Researcher: What surface does this antibody Fv cover?

Modeller: A largely helical patch, rich in aromatic and charged residues, on a virion structural protein from Iapetusvirus. Both the structures and the outcomes are computed, with each design judged at its predicted interface rather than measured.

Researcher: The target is: MSEVNTLMVNPGSAWYYRPSWYATIEDHMYLFRDTTNSELVTVADIDRHRYEADFYGYLRDVHEIKQPQYWYVILRTNHMTSPQEFGADNQAIYLPKTAVVDRVMELFKTAKGIG

The starting binder is: VH: QVQLQESGPGLVKPSETLSLTCTVSGGSISNSSYYWGWIRQPPGKGLEWIGSIQSSGSTNYNPSLKSRVTISVDTSKNQFSLKMNSMTAADTAVYYCARQNMPFGPPGPGFPGGQFDYWGQGTLVTVSS VL: QSALTQPPSVSGAPGQRVAISCTGSSADVGDDMYVHWYQQLPRTAPKLLIYGNDKRPSGVPDRFSGSQSGTSASLVITGLQPEDEADYFCQSIDDSIDGAVFGTGTKVTVL

Backbone model:
């Protein structure tokens, strides 16, 4: 793992942890699930078992998605309702394109007046 | 069932460093759905959040304490720890460790919302010369 | 450091209803934020009582209920019993510090 510098990156803001953000994610789910806005990636057999019931750990470690505000978006894009649902049956997942997620995040930040 | 247990000295001299360890059993500290928190309570007073850590090493600290607090995790021992420098009498309190559900989705059965659902018994730390 | 404001104490006779308020001091805590409640019996660790404004963990009696309106959250105990005599704390996430914030605490006395 890369050293101290990557661990010092702020993983996100708690302002994403509120009812209005979750509602925003659900309202835009059609964008994230559109196949032109997401990429299908294969989940290696070892990762399906290593990260069983720990989907957010899988995203953090394997895909280096270290900002937690992205995790719920990806979870729901893949029709899961809990990170504990991830396991042996997940041979592939959809990753919404970063640009699409970032645009929804910027629209939310602007609507809330948060910088 | 997840259980948490604090361990460490009950007496610390002024200006010295407090070091506490929380041992987690019945569950894995490595699960990314949780933060692991330290909360303290001076005798007869309310609860003060000190900080929380995720198994990745990502931390959040109470700004009023941040300059003298370090929280760390040891996934191989299923433990997380608190170090607090420059202890004074005002730091005398019961110190709790607790599991914090990450607020990564709407709260509901089986989905976390930022609450502390399992707590240790607490350990009294007295700062006295 | 922000704290959620609670009344210092409330009291009621057995069988009565008591309510505890939780109000933010410096942010929109209680509005567009989830509020959790803890019961702390004497000389014990806090125990999660209500989460996500109004949800009860398994084993918590339905005489405990929570709600949120405007910038304030409320815990209500109906059918007050002697064993409900305890300290009660609300808690939320304060986005200005990316961290947890606890209420000032309320002592419930059963008369």
């Amino acid at each position: 793992m890369s050293e101290v510098n990557t661990l010092m990156v702020n993983p996100g803001s708690a302002w994403y942890y509120r009812p209005s953000w979750y509602a925003t994610i659900e309202d835009h789910m059609y964008l994230f699930r559109d196949t032109t806005n997401s990429e299908l990636v294969t989940v290696a057999d070892i990762d399906r078992h290593r990260y069983e019931a720990d989907f957010y750990g899988y995203l953090r470690d394997v895909h280096e998605i270290k900002q937690p505000q992205y995790w719920y978006v990806i979870l729901r894009t893949n029709h899961m309702t809990s990170p504990q649902e991830f396991g042996a049956d997940n041979q592939a997942i959809y990753l919404p394109k970063t640009a699409v997620v970032d645009r929804v995040m910027e629209l939310f930040k602007t609507a809330k007046g948060i910088g | 069932q997840v259980q948490l247990q604090e361990s460490g000295p009950g007496l610390v001299k002024p200006s010295e460093t407090l070091s506490l360890t929380c041992t987690v059993s019945g569950g894995s500290i490595s699960n990314s759905s949780y933060y692991w928190g330290w909360i303290r309570q001076p005798p007869g007073k309310g609860l003060e959040w000190i900080g929380s850590i995720q198994s990745s090493g990502s931390t959040n600290y109470n700004p009023s304490l941040k300059s003298r607090v370090t929280i760390s995790v040891d996934t191989s021992k299923n433990q997380f720890s608190l170090k607090m420098n420059s202890m004074t009498a005002a730091d005398t309190a019961v110190y709790y460790c607790a599991r914090q559900n990450m607020p990564f989705g709407p709260p509901g059965p089986g989905f976390p919302g930022g609450q502390f659902d399992y707590w240790g018994q607490g350990t009294l730390v007295t700062v006295s010369s | 450091q922000s704290a959620l404001t609670q009344p210092p104490s409330v009291s009621g006779a057995p069988g009565q209803r008591v309510a505890i308020s939780c109000t933010g001091s410096s942010a929109d805590v209680g509005d567009d934020m989830y509020v959790h409640w803890y019961q702390q019996l004497p000389r014990t660790a806090p125990k999660l009582l209500i989460y996500g404004n109004d949800k009860r963990p398994s084993g918590v009696p339905d005489r405990f209920s929570g709600s949120q309106s405007g910038t304030s959250a409320s815990l209500v105990i109906t059918g007050l019993q002697p064993e409900d005599e305890a300290d009660y704390f609300c808690q939320s996430i304060d986005d200005s510090i990316d961290g947890a914030v606890f209420g000032t605490g309320t002592k419930v006395t059963v008369l």

Numbering is sequential along each chain. Binder residues carry VH or VL, and the rest are the target's. What does the first step, VH S32G/VL A100L, do?

Modeller: VH S32, in CDR-H1, touches Y56 and hydrogen-bonds to R60 and, through its backbone, D54. VL A100, in CDR-L3, has no steady contact. The pair is favored by the calculation and becomes the parent sequence, the best so far. Glycine keeps only the D54 bond, and leucine makes no lasting contact. VH M102 gains W71, while VL D32 loses its R18 salt bridge. A smaller residue may let the loops settle closer, but neither swap is isolated.

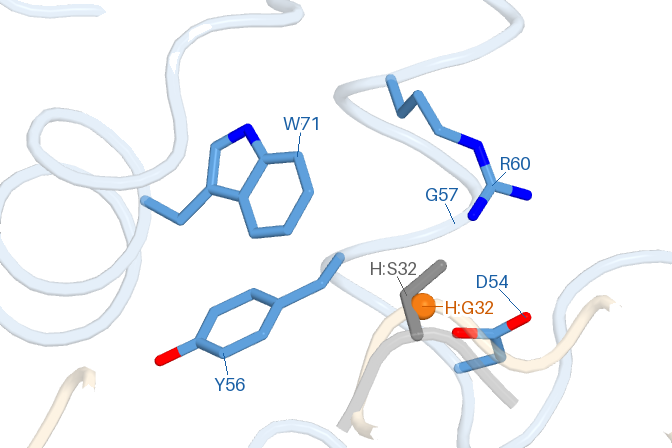
VH S32G near D54, Y56, G57, R60 and W71, with the old side chain gray, the new orange and the target blue. These views use one predicted model apiece and draw its polar contacts as dashes; some don't hold up in repeat predictions, and the text doesn't count them.

Researcher: What about VL D95Y?

Modeller: This CDR-L3 aspartate forms a salt bridge with R18. The variant is predicted to bind more tightly and is carried forward. Tyrosine lies against A14, W15 and R18, VL D98 reaches G12 and A14, and VL D32 recovers its R18 bridge. The ring probably buries more surface while the other aspartate satisfies the charge.

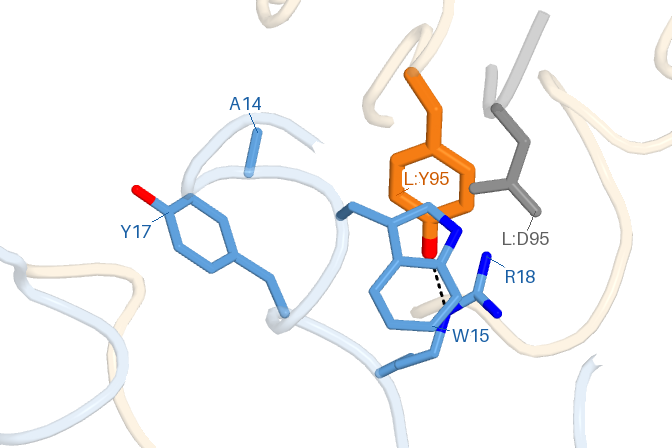
VL D95Y beside A14, W15, Y17 and R18.

Researcher: And VL D32G?

Modeller: VL D32, in CDR-L1, forms salt bridges with R18 and K112 and hydrogen-bonds to the side chain and backbone of S20. The swap is expected to hurt, so the parent stays. Glycine only grazes R18 and P19, and losing the carboxylate's whole network is the likely cost.

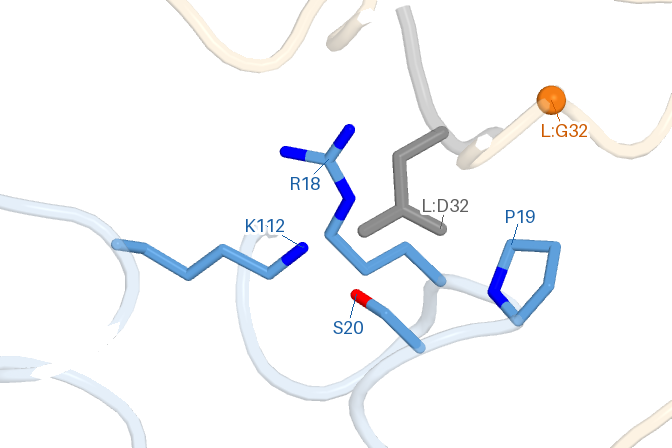
VL D32G with R18, P19, S20 and K112.

Researcher: How does VL D32Y/D98N fare?

Modeller: Besides that same network, it alters VL D98 in CDR-L3, which touches G12 and A14 and bonds to the A14 backbone. It scores far below the parent and is dropped. The model cannot place this binder reliably, so its contacts are unknown. Losing the charge at VL 32 is a plausible cause, though the second swap may contribute.

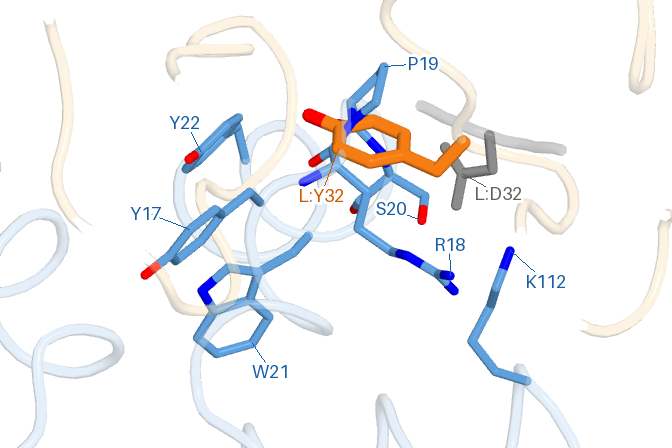
VL D32Y, laid onto the earlier design's pose, near R18, S20 and K112.

Researcher: What happens with VH S56D?

Modeller: The CDR-H2 serine just brushes R60. The variant scores about level with the parent, which is retained. Aspartate finds no steady partner, although VL Y95 gains a bond to the Y17 backbone. Merely putting an acid near an arginine does not secure a salt bridge.

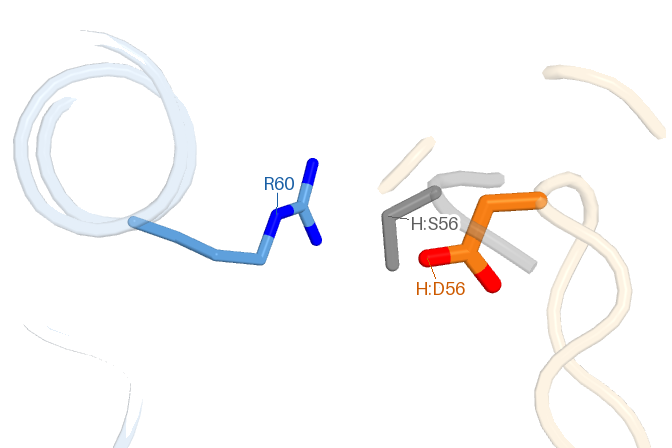
VH S56D near R60.

Researcher: And VL Y34D?

Modeller: This CDR-L1 tyrosine rests against P19 and Y22. With aspartate the design is less likely to bind, by the model, and is set aside. Only a faint P19 contact remains, and the VL D32 bridge to K112 and the VH G110 backbone bond to S82 disappear. A short, charged group presumably cannot replace a ring against two other rings.

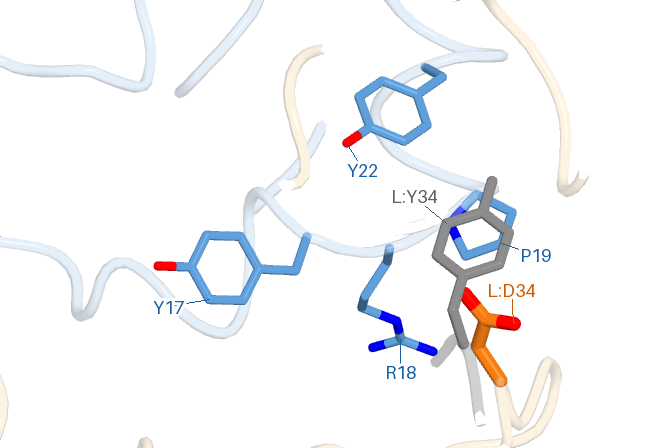
VL Y34D with Y17, R18, P19 and Y22.

Researcher: What of VH S30N/VL Y34R?

Modeller: VH S30, in CDR-H1, lightly touches D54, and VL Y34 has those same ring contacts. The calculation strongly disfavors the pair, leaving the parent in place. Asparagine gains hydrogen bonds to R60 and VH Q54 meets W71, but arginine holds no contact, VL D32 loses R18 and VH G110 loses S82. The missing tyrosine may be responsible, perhaps worsened by positive charge near R18, but the swaps are not separated.

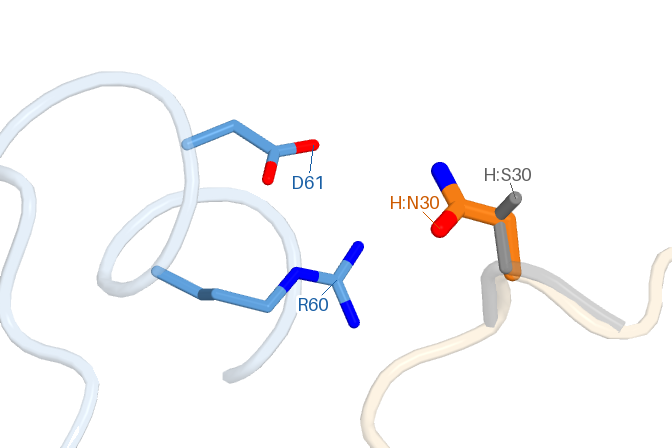
VH S30N near R60 and D61, with the old binder laid onto the new pose.

Researcher: How about VH P103G/P107I?

Modeller: Both are in CDR-H3. VH P103 touches Y17 and makes a backbone bond to Y22, while VH P107 has no regular partner. Together they score above the parent and replace it. The glycine backbone bonds to Y56, and isoleucine meets T81. VH F104 trades Y17 and P68 for P83, VH P112 takes over from VH G105 in bonding to Y22, and VL D32 adds a backbone bond to R18. Removing two rigid prolines may let the loop reseat, though the credit cannot be divided.

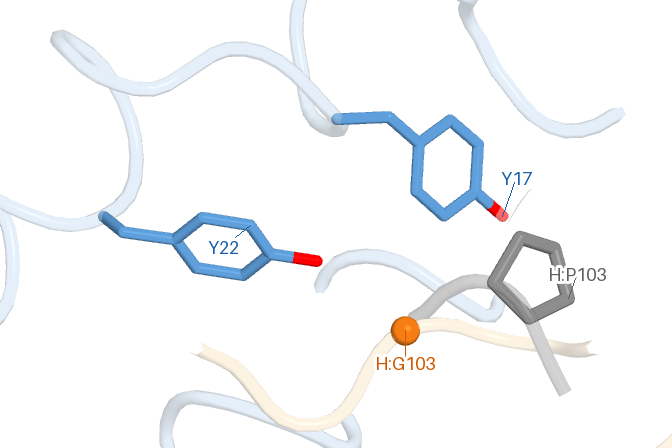
VH P103G with Y17 and Y22.

Researcher: And VL D54N?

Modeller: This CDR-L2 residue makes no steady contact. Predicted binding is essentially unchanged, and the parent stays. Asparagine is equally unengaged, so the charge here seems unimportant. The VH G103 bond to Y56 drops out without evident cost.

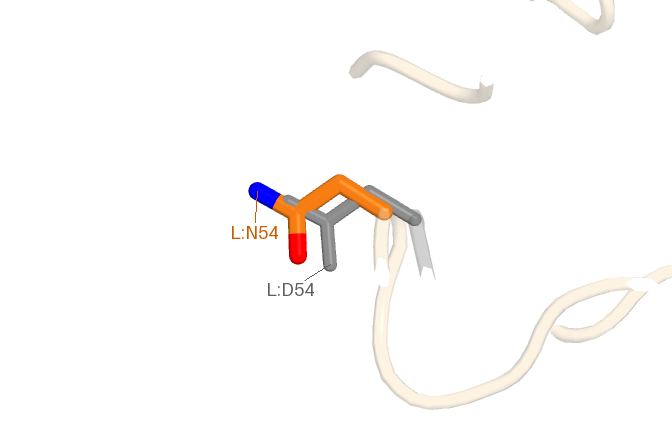
VL D54N, with no target residue close enough to draw.

Researcher: What does VH Y34I/G105R do?

Modeller: VH Y34, in CDR-H1, skims Q84, and VH G105, in CDR-H3, skims Y72. The variant is predicted to bind much more weakly and is discarded. The binder adopts a different pose, with arginine against Y17 and isoleucine making no stable contact. The loop may not accommodate a long side chain, but either swap could drive the shift.

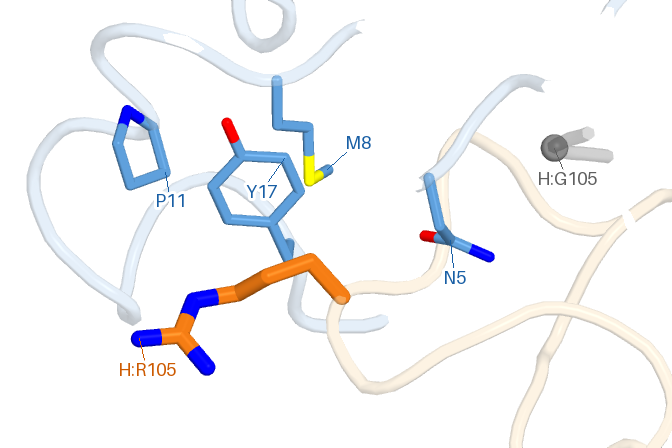
VH G105R near N5, M8, P11 and Y17, with the old binder laid onto the new pose.

Researcher: And VH G32E/VL Y34I?

Modeller: VH G32 has its backbone bond to D54, and VL Y34 here touches R18, P19 and Y22. This pair falls far below the parent in score and is not kept. The pose changes, glutamate has no steady partner, and isoleucine scarcely reaches P19. Repulsion from D54 and loss of the aromatic ring could both contribute.

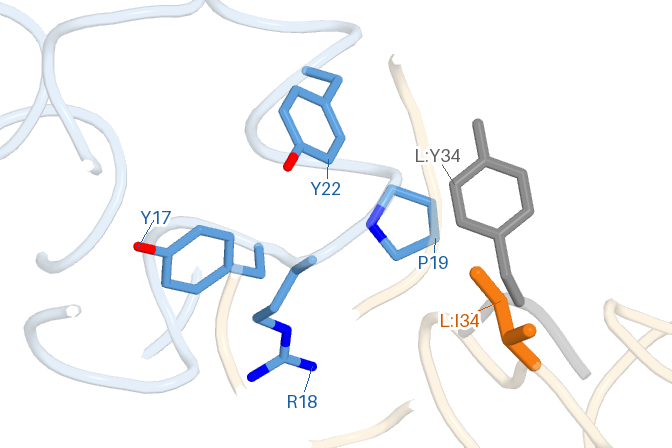
VL Y34I beside Y17, R18, P19 and Y22.

Researcher: What about VH G108E?

Modeller: This CDR-H3 glycine has no consistent target contact. The swap is expected to help and joins the parent sequence. The glutamate backbone bonds to T81, and VH P109 settles against S82. No salt bridge appears, so the gain may reflect a steadier loop shape more than charge.

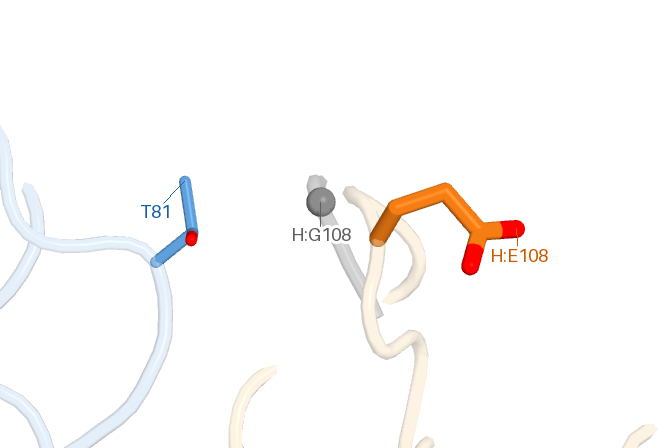
VH G108E beside T81.

Researcher: And VH E108G/D117E?

Modeller: VH E108 holds that T81 bond, while VH D117, at the base of CDR-H3, has no steady contact. The pair is disfavored by the calculation, so the parent stands. Neither new residue engages the target and VH P109 loses S82, though VL Y34 gains Y17. This mirrors the previous step, suggesting that the reversion accounts for the drop.

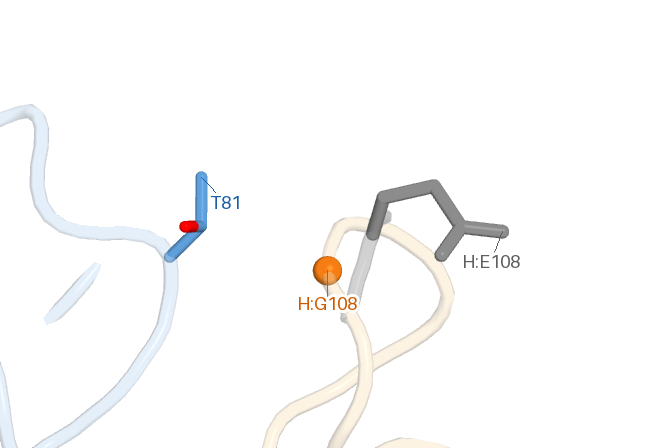
VH E108G beside T81.

Researcher: How does VH N101L/G105K fare?

Modeller: In CDR-H3, VH N101 grazes Y17, and VH G105 grazes Y22 and Y72. By the model, the variant is much less likely to bind, and it is dropped. Leucine finds no partner. Lysine makes a backbone bond with T81 but brings its positive charge close to R76. VH Q54 loses R60, VH G103 loses Y56, and VH P106 loses Y22. Bulk or charge at VH 105 would fit both variants there, although each carries another swap.

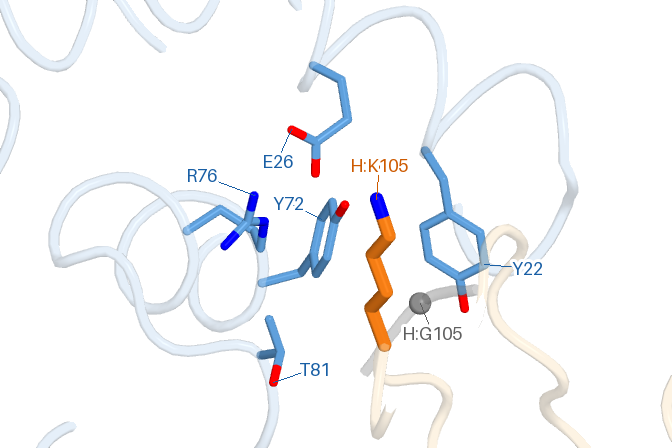
VH G105K with Y22, E26, Y72, R76 and T81.

Researcher: And VH G110H?

Modeller: This CDR-H3 glycine now has no steady contact. Histidine scores below the parent and is not adopted. It finds no partner either, and VH E108 loses T81 while VH P109 loses S82, despite new contacts from VH Y35 to P11 and VL Y34 to Y17. Glycine probably permits a turn that holds its neighbours against the target.

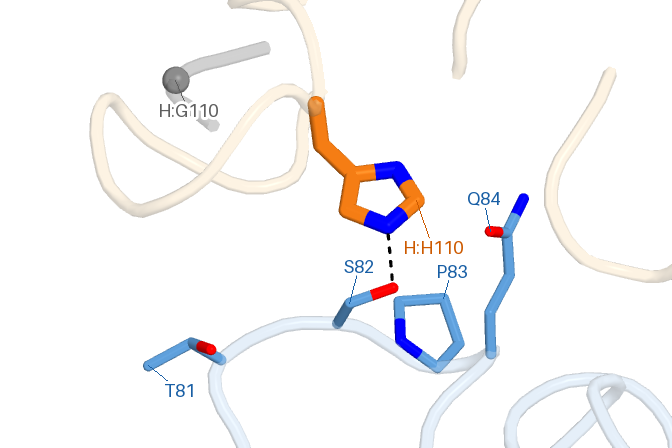
VH G110H near T81, S82, P83 and Q84, with the old binder laid onto the new pose.

Researcher: Which design is best overall?

Modeller: The one carrying VH S32G/P103G/P107I/G108E and VL D95Y/A100L. It scores far above the start and has a confidently predicted interface: VH: QVQLQESGPGLVKPSETLSLTCTVSGGSISNGSYYWGWIRQPPGKGLEWIGSIQSSGSTNYNPSLKSRVTISVDTSKNQFSLKMNSMTAADTAVYYCARQNMGFGPIEPGFPGGQFDYWGQGTLVTVSS VL: QSALTQPPSVSGAPGQRVAISCTGSSADVGDDMYVHWYQQLPRTAPKLLIYGNDKRPSGVPDRFSGSQSGTSASLVITGLQPEDEADYFCQSIDYSIDGLVFGTGTKVTVL

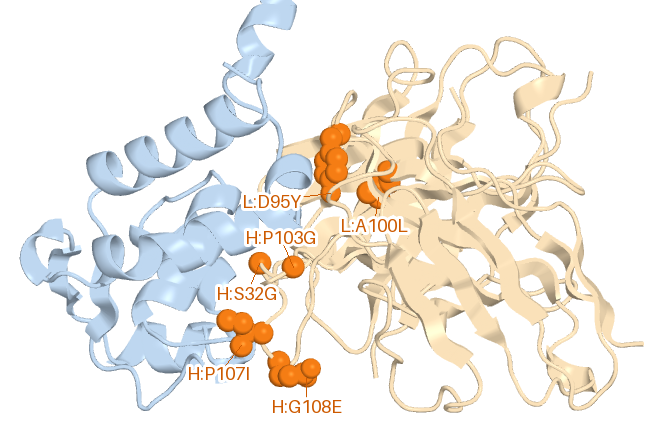
The final complex, target pale blue and binder pale orange, with side chains that differ from the start as orange spheres.

Researcher: So what does this target want from a binder?

Modeller: The predictions favor an acid at VL 32 for R18, S20 and K112, flanked by tyrosines at VL 34, for P19 and Y22, and VL 95, for W15 and R18. In CDR-H3, the favored design sets hydrophobic VH M102, F104, P106 and I107 against Y56, W71, P83, Y22 and T81, with VH E108 and P109 along T81 and S82. Polar VH Q54 and S55 hydrogen-bond to R60.

The predictions argue against removing the VL 32 acid or the VL 34 ring, or putting histidine in place of VH G110. More tentatively, because the swaps come in pairs, they favor keeping VH 32 and VH 105 small, avoiding an acid near D54 and a positive charge near R76.